# Reading substitutions in a nanobody designed against a DUF3558 protein

The target is a DUF3558 domain-containing protein from Mycobacteroides franklinii, and the binder is a 125-residue nanobody.

Target sequence: MENNTCGCLAQARYGVTVAASNYTLDMDKKTYPDSSEFTINGRPARSFYLFQGNADTCAIDIAAPFGTYGVKVDSASGKFGDFPDCLTAARAHLDAFLPYFPA

Starting nanobody: EVQLVESGGGLVQPGGSLRLSCAASGVTGPIESMGWFRQAPGKGREFVATHLLSSFGGRTNYADSVKGRFTISRDNAGNSVYLQMNSLRAEDTAVYYCLFELDDPLAPFRTIPYWGQGTQVTVSS

Predicted complex (target, then binder):
């Protein structure tokens, strides 16, 4: 499975994209050296902003046996519904998808 | 194969203006972002401005130090980005680099960065 994505619009007109990819957390670290490392329920994860100087497009990847599952959030308006920022929205959507991302 | 060439740098007095240009050649895929960074002597590279393309709402963002003085723009017909620099100050003296970020078709959520060679801007009385 090289890339498998699904895009949708959330209530506040921001985009949410879900992906399964062979791209690893180590590759994310190399691409986004300022990215943050953490864990979700004991699973390694990494958060990052895709574009320098932009806080409105962000992603969280979580480890998978083949690479990563991930959620990307993007907002043309800079608003994320009831969430205060991009990564908070991304985490909420990742948490909702997490039961479908096998470890 | 993608090559970026900056131009428009030079020497200018405080309060003056310059317009930087960056032209890309060899682009074969969607451009996701265009931007400007600068590096003053003895300092690290710092963010100046970005222009996201229409797939991301076309947003522009600026470093606080340049807001209200610098304007980023792009050419509708081509692969060029510009930086209009007004009310220049001595602290704006730096080498200015353009950055294009292209879509990576093999890696969702990722881009491929391409940097220009840099153009010198010197603000001195």
């Amino acid at each position: 499975m090289e890339n498998n994505t699904c895009g949708c619009l959330a209530q506040a007109r921001y985009g949410v994209t879900v992906a399964a990819s062979n791209y690893t957390l180590d590759m994310d670290k190399k691409t986004y050296p300022d990215s943050s490392e953490f864990t979700i329920n004991g699973r390694p994860a990494r958060s990052f902003y895709l574009f320098q100087g932009n806080a409105d497009t962000c992603a969280i990847d979580i480890a998978a046996p083949f690479g990563t599952y991930g959620v990307k959030v993007d907002s043309a308006s800079g608003k994320f519904g009831d969430f205060p920022d991009c990564l908070t929205a991304a985490r909420a959507h990742l948490d909702a998808f997490l039961p479908y991302f096998p470890a | 194969e993608v090559q970026l060439v900056e131009s428009g740098g030079g020497l200018v007095q405080p309060g003056g203006s310059l317009r930087l240009s960056c032209a890309a050649s060899g682009v074969t895929g969607p451009i996701e972002s265009m931007g400007w960074f600068r590096q003053a002597p003895g300092k690290g590279r710092e963010f100046v401005a970005t222009h996201l393309l229409s797939s991301f709402g076309g947003r522009t963002n600026y470093a606080d130090s340049v807001k209200g003085r610098f304007t980023i723009s792009r050419d509708n017909a081509g692969n060029s980005v510009y930086l209009q620099m007004n009310s220049l100050r001595a602290e704006d003296t730096a080498v200015y680099y353009c950055l294009f970020e292209l879509d990576d078709p093999l890696a969702p959520f990722r881009t491929i960065p391409y940097w220009g060679q840099g153009t010198q801007v010197t603000v001195s009385s």

The site on the target includes strand residues A19, S21, F48, A59, D61, K72 and D74, helix residues D28 and T31, and loop residues Y23, Y32, L50 through N54, and A76. Below, target residues are always labelled as such, and all others belong to the binder. Numbering is sequential along each chain and follows no antibody scheme.

All structures and outcomes here are computed predictions, untested at the bench. Each mutant is built from, and compared with, the best design so far, called the incumbent.

## 1. R59Y, L106Y and R110Y

With R59Y in CDR2 and L106Y and R110Y in CDR3, the binder's hold is predicted to loosen. Neither the start nor this mutant can be placed reliably on the target, so contacts cannot explain the cost of the tyrosines. The start remains the incumbent.

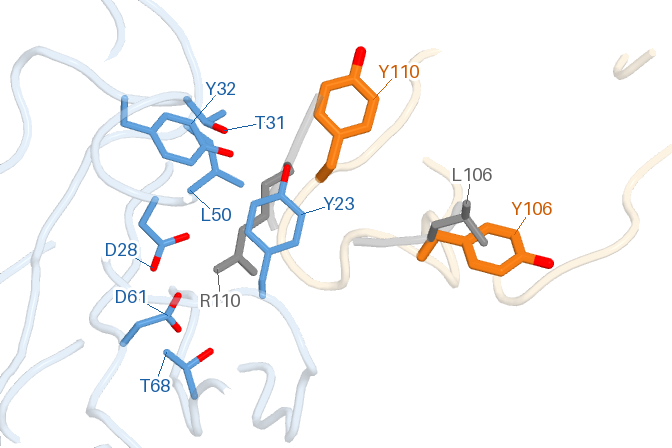
R110Y and L106Y near target Y23, D28 and D61, with old side chains gray, new ones orange and target residues blue. Dashes in these pictures mark polar contacts in a single prediction; some don't hold up in repeat predictions, and the text doesn't count them.

## 2. S33A, F56T and R110S

The S33A, F56T and R110S variant shows poorer predicted binding. It shrinks a side chain in each CDR, giving up a hydroxyl, an aromatic ring and a positive charge, respectively. Its placement is still uncertain, and it is discarded.

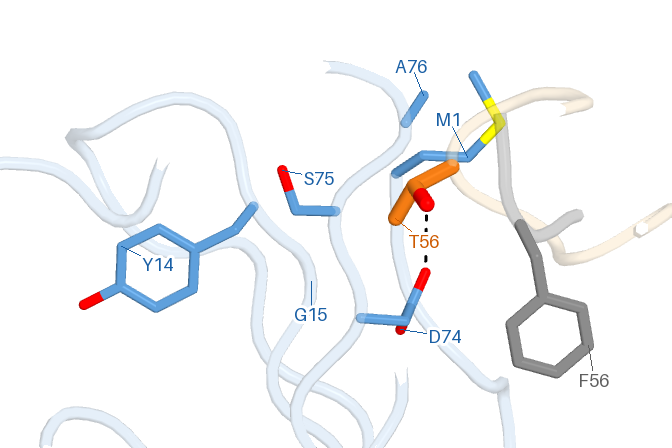
F56T near target D74, S75 and A76, with the old binder laid onto the new pose.

## 3. R110K

Following R110K, the modelled complex is about equally stable. Lysine preserves the positive charge at this CDR3 position, but neither version settles into a convincing pose. The incumbent keeps arginine.

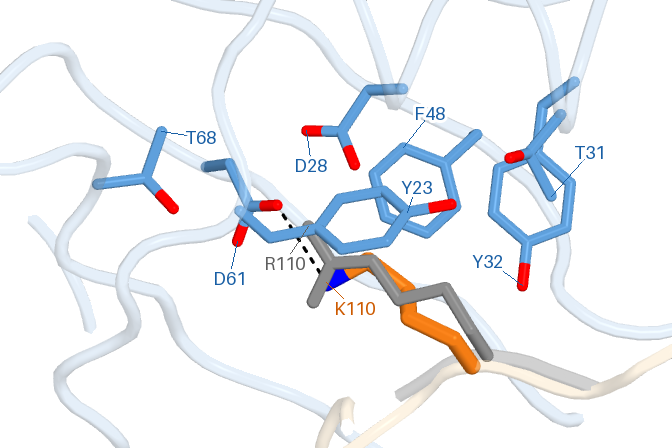
R110K among target Y23, D28, Y32 and D61.

## 4. R59G, L106I and F109H

The predicted outcome for R59G, L106I and F109H, against the incumbent, is a loss. CDR2 sheds a charged side chain, while CDR3 takes a leucine isomer and a more polar ring. Without a dependable pose, the cause stays open.

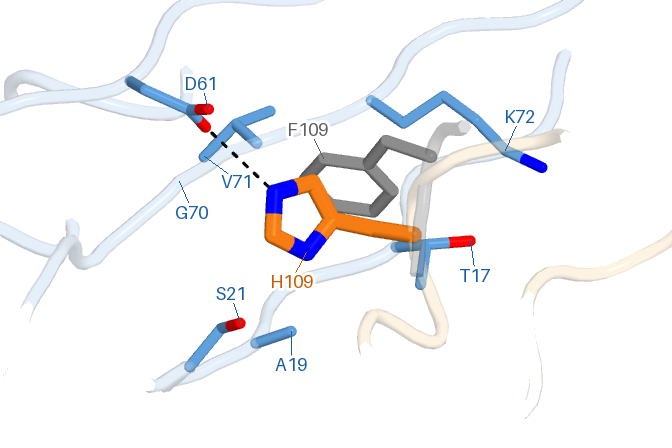
F109H near target A19, D61 and K72.

## 5. F109Y

F109Y is worth a look, because it improves predicted binding. The binder now has a credible pose, in which Y109 of CDR3 rests against target A19, L50, A59, G70, V71 and K72 and hydrogen-bonds to target D61.

Tyrosine adds only a hydroxyl to phenylalanine. The likely advantage is that the ring covers a largely nonpolar patch while the hydroxyl orients it toward a carboxylate. This mutant becomes the incumbent.

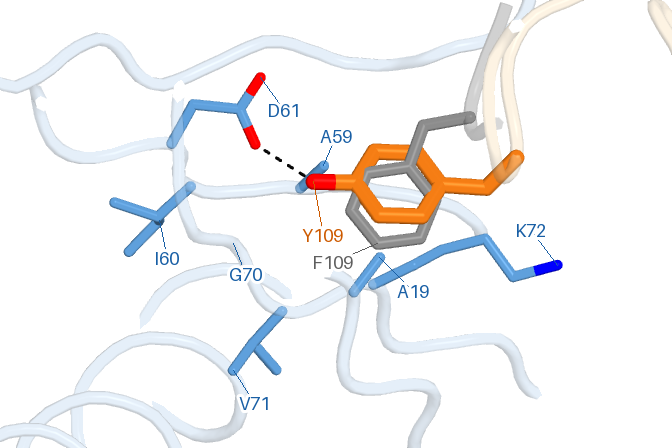
F109Y with target A19, A59, D61 and K72.

## 6. T111V

With T111V present, the binder's hold is expected to stay about the same. Both side chains at this CDR3 position lie against target F51, and V111 adds a backbone hydrogen bond to target Y32. L99 and E101 gain contacts with target Q52, while F47 and N61 lose theirs with the same loop, perhaps an even trade. Threonine stays.

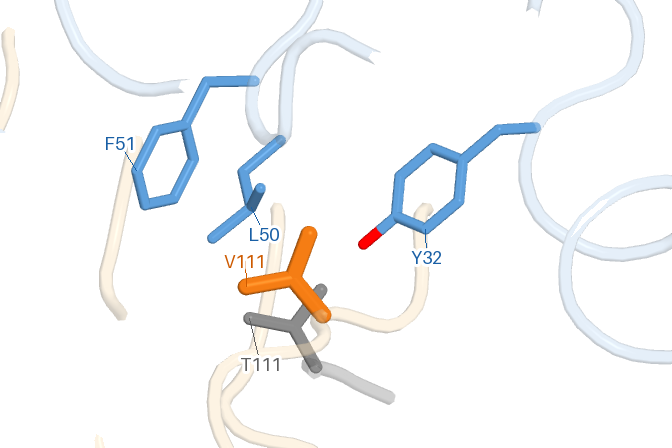
T111V beside target Y32, L50 and F51.

## 7. R110W

The R110W variant shows far poorer predicted binding. In the incumbent, R110 leans on target Y23 and forms salt bridges with target D28 and D61. With tryptophan, the pose is no longer reliable. A bulky neutral ring probably fits badly here and leaves both acids without their partner.

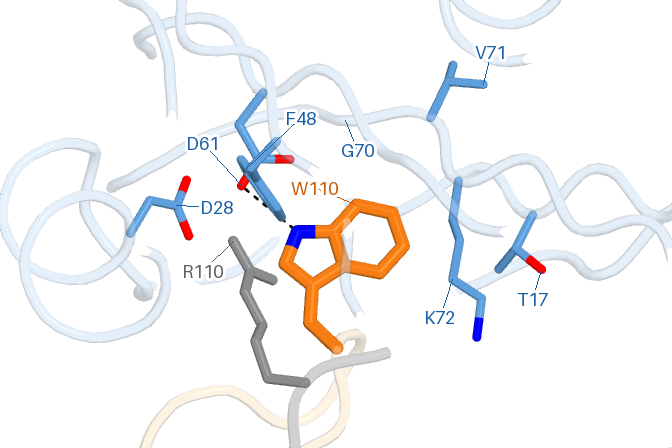
R110W near target D28, F48 and D61.

## 8. G57E, G58P and D104I

Following G57E and G58P in CDR2 and D104I in CDR3, the modelled complex is far more stable. E57 packs against target A76, which glycine only grazed, and I104 reaches target Y23, whereas aspartate had no lasting contact. Position 58 stays off the target, though proline may stiffen the loop.

Elsewhere, F37 meets target G53, the F56 backbone bonds to target D74, and R59 trades a salt bridge with target D56 for a hydrogen bond to target T57. F47 and L52 lose contacts. All three substitutions enter the incumbent, and none can take the credit alone.

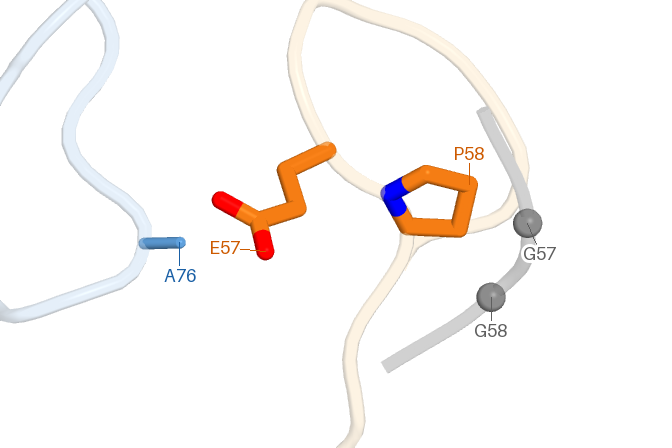
G57E and G58P near target A76, with the old binder laid onto the new pose.

## 9. R110K

The predicted outcome for R110K, against this incumbent, is a gain. Lysine keeps the salt bridges to target D28 and D61 and the packing with target Y23 and Y32. It drops a hydrogen bond to target T68 and picks up target F48, while I104 and Y109 each lose some packing.

The slimmer side chain may sit better among these aromatic rings. The same substitution is neutral in mutant 3, so its value appears to depend on the surrounding design. K110 is carried forward.

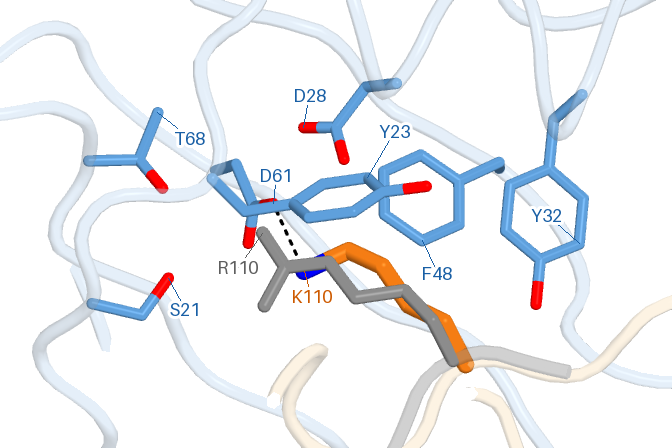
R110K among target Y23, D28, Y32, F48 and D61.

## 10. S54G

S54G is worth a look, because it hardly moves predicted binding. This CDR2 serine has no persistent contact, and glycine merely brushes target K72. Neighbouring S55 gains a hydrogen bond to target D74 without evident benefit, and the incumbent stands.

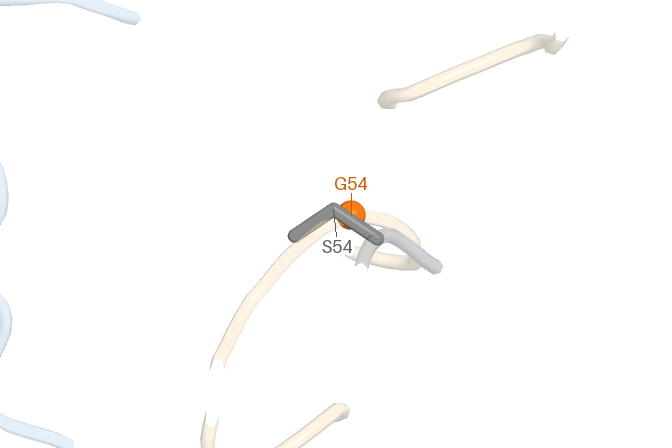
S54G, with no target residue close enough to be drawn.

## 11. L99Y, Y109D and K110V

With L99Y, Y109D and K110V in CDR3, the hold is predicted to loosen greatly. No trustworthy pose remains. In the incumbent, L99 touches target Q52, while Y109 and K110 both engage target D61. Replacing the ring with an acid while removing the adjacent positive charge plausibly turns attraction into repulsion, although the individual effects cannot be separated.

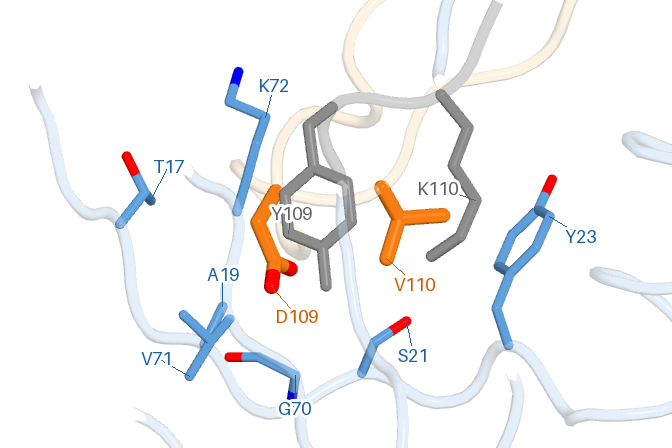
Y109D and K110V near target A19, Y23 and K72.

## 12. S54G, S55V and T111V

The S54G, S55V and T111V variant shows better predicted binding. In CDR2, where neither serine had a steady partner, V55 now packs against target F51 and D74, and G54 skims target F51 and K72. V111 loses threonine's hydrogen bond to the backbone of target L50 but retains the contacts with target Y32 and F51.

S54G and T111V are each neutral alone, which suggests that valine's nonpolar contact at position 55 matters. However, S55V is never tested singly, and the T111V comparison uses an earlier incumbent. All three are kept.

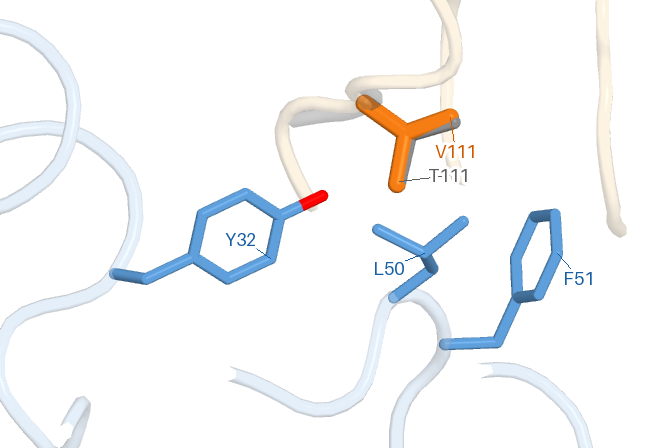
T111V with target Y32, L50 and F51.

## 13. L99M, A107P and Y109Q

Following L99M, A107P and Y109Q in CDR3, the modelled complex is much less stable. M99 scarcely reaches target Q52, and position 107 leaves target Y23 for target N3, T5 and S21. Q109 still touches target L50 and hydrogen-bonds to target K72, but gives up target A19, F48, A59 and D61. The new contacts apparently cannot make up for those lost.

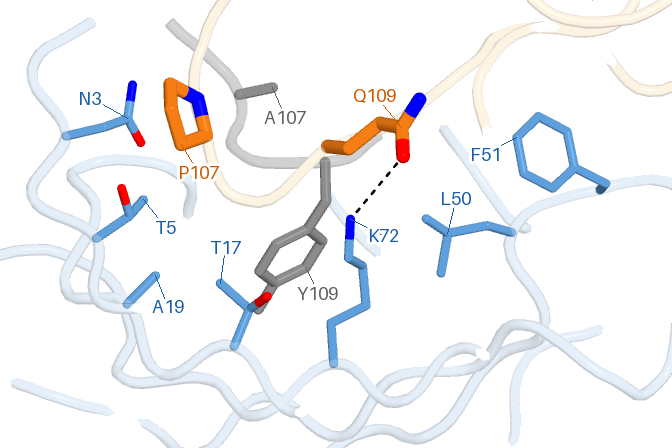
Y109Q and A107P near target N3, T5, L50 and K72.

## 14. I104G

The predicted outcome for I104G, relative to the incumbent, is a loss. I104 has only glancing contact with target Y23 and T31, and glycine has none that persists. Such light contact explains little, but glycine may also make CDR3 more flexible and costlier to hold in place.

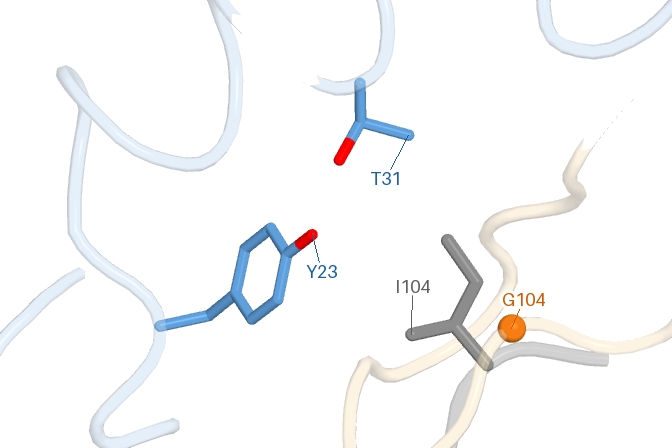
I104G beside target Y23 and T31.

## 15. R59P

R59P is worth a look, because it impairs predicted binding. From CDR2, R59 forms a salt bridge with target D74 and hydrogen bonds with target T57 and the backbone of target S75. Proline keeps only the packing against target A76, and E57 loses its own contact there. The missing polar network is the likely cause, though proline may also distort the backbone.

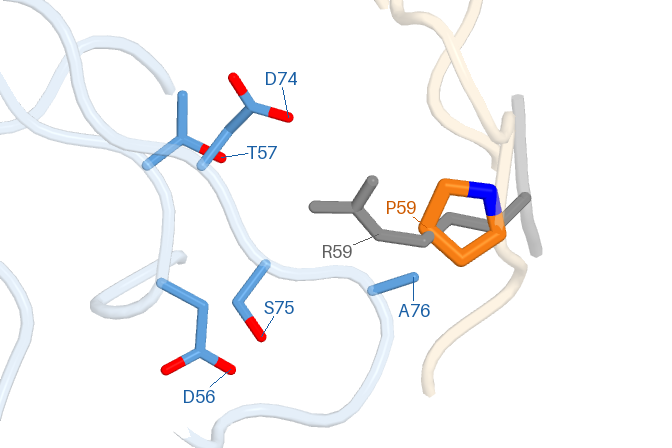
R59P with target T57, D74, S75 and A76.

## 16. E101P, L106D and Y109S

With E101P, L106D and Y109S in CDR3, the hold is expected to weaken sharply. The incumbent's E101 contacts target F51 and Q52, its L106 backbone bonds to target S21, and its Y109 covers the strand surface. The mutant cannot be placed with confidence, perhaps because several supports are disturbed at once.

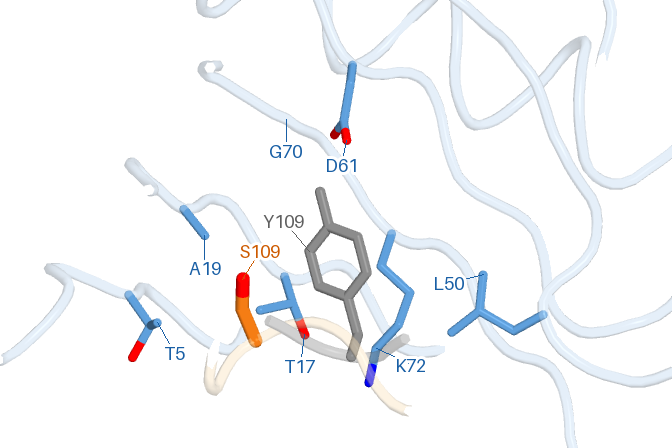
Y109S near target A19, L50, D61 and K72.

## 17. V55E, E101P and Y109I

The V55E, E101P and Y109I variant shows much poorer predicted binding, and its pose is uncertain. A charge replaces the valine lying against target F51 and acidic D74. Proline removes the E101 side chain from beside target Q52, and isoleucine cannot reproduce tyrosine's bond to target D61. Any of these could contribute.

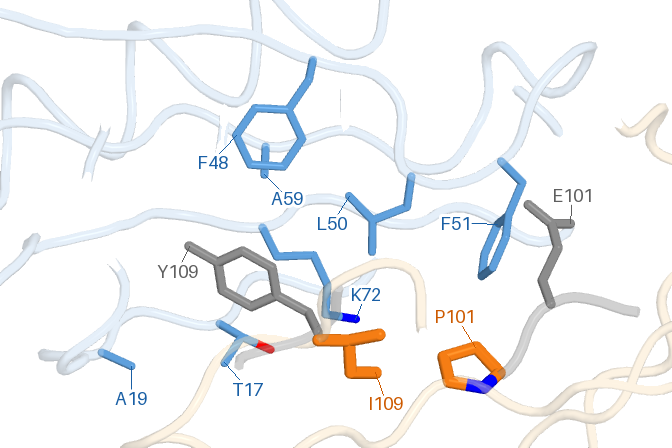
Y109I and E101P near target F48, L50, F51 and K72.

## 18. S33V, Y109F and K110P

Following S33V, Y109F and K110P, the modelled complex is less stable. Position 33 in CDR1 touches target F51 either way. F109 still covers the strands, and P110 still meets target Y23, Y32 and F48. However, the tyrosine's hydrogen bond and the lysine's salt bridges disappear, as does the bond from R59 to target T57. Packing seems sufficient to preserve a pose here, but not to replace the polar contacts.

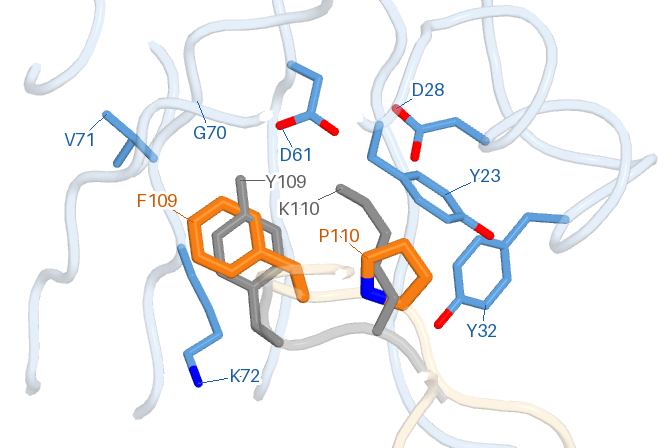
Y109F and K110P among target Y23, D28, Y32 and D61.

## What the predictions favor

The best design is mutant 12, which carries S54G, S55V, G57E, G58P, D104I, F109Y, R110K and T111V. It is predicted to bind far better than the start, through a confidently modelled interface.

Final nanobody: EVQLVESGGGLVQPGGSLRLSCAASGVTGPIESMGWFRQAPGKGREFVATHLLGVFEPRTNYADSVKGRFTISRDNAGNSVYLQMNSLRAEDTAVYYCLFELDIPLAPYKVIPYWGQGTQVTVSS

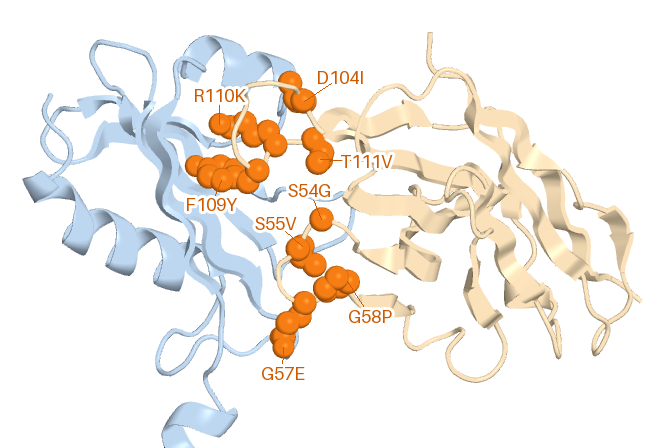
The whole final complex, with the target pale blue, the binder pale orange and side chains that differ from the start as orange spheres.

The predictions favor an interface centred on CDR3 positions 109 and 110. Tyrosine suits 109, with its ring against target A19, F48, L50, A59 and K72 and a hydrogen bond to target D61. Position 110 favors a positive charge between target D28 and D61, preferably lysine once the rest of the interface is in place.

In CDR2, the models favor arginine at 59, facing target T57 and D74, and probably a small nonpolar residue at 55. V55 joins E32, S33, L52, E101 and V111 around target F51, while F37, L99 and W115 meet target Q52. E57, P58 and I104 are best kept together.

The predictions argue against tryptophan at 110, proline at 59 and glycine at 104. Every mutant that replaces Y109 also fares worse, though always alongside other substitutions. Above all, they disfavor stripping away the binder's partners for target D28 and D61.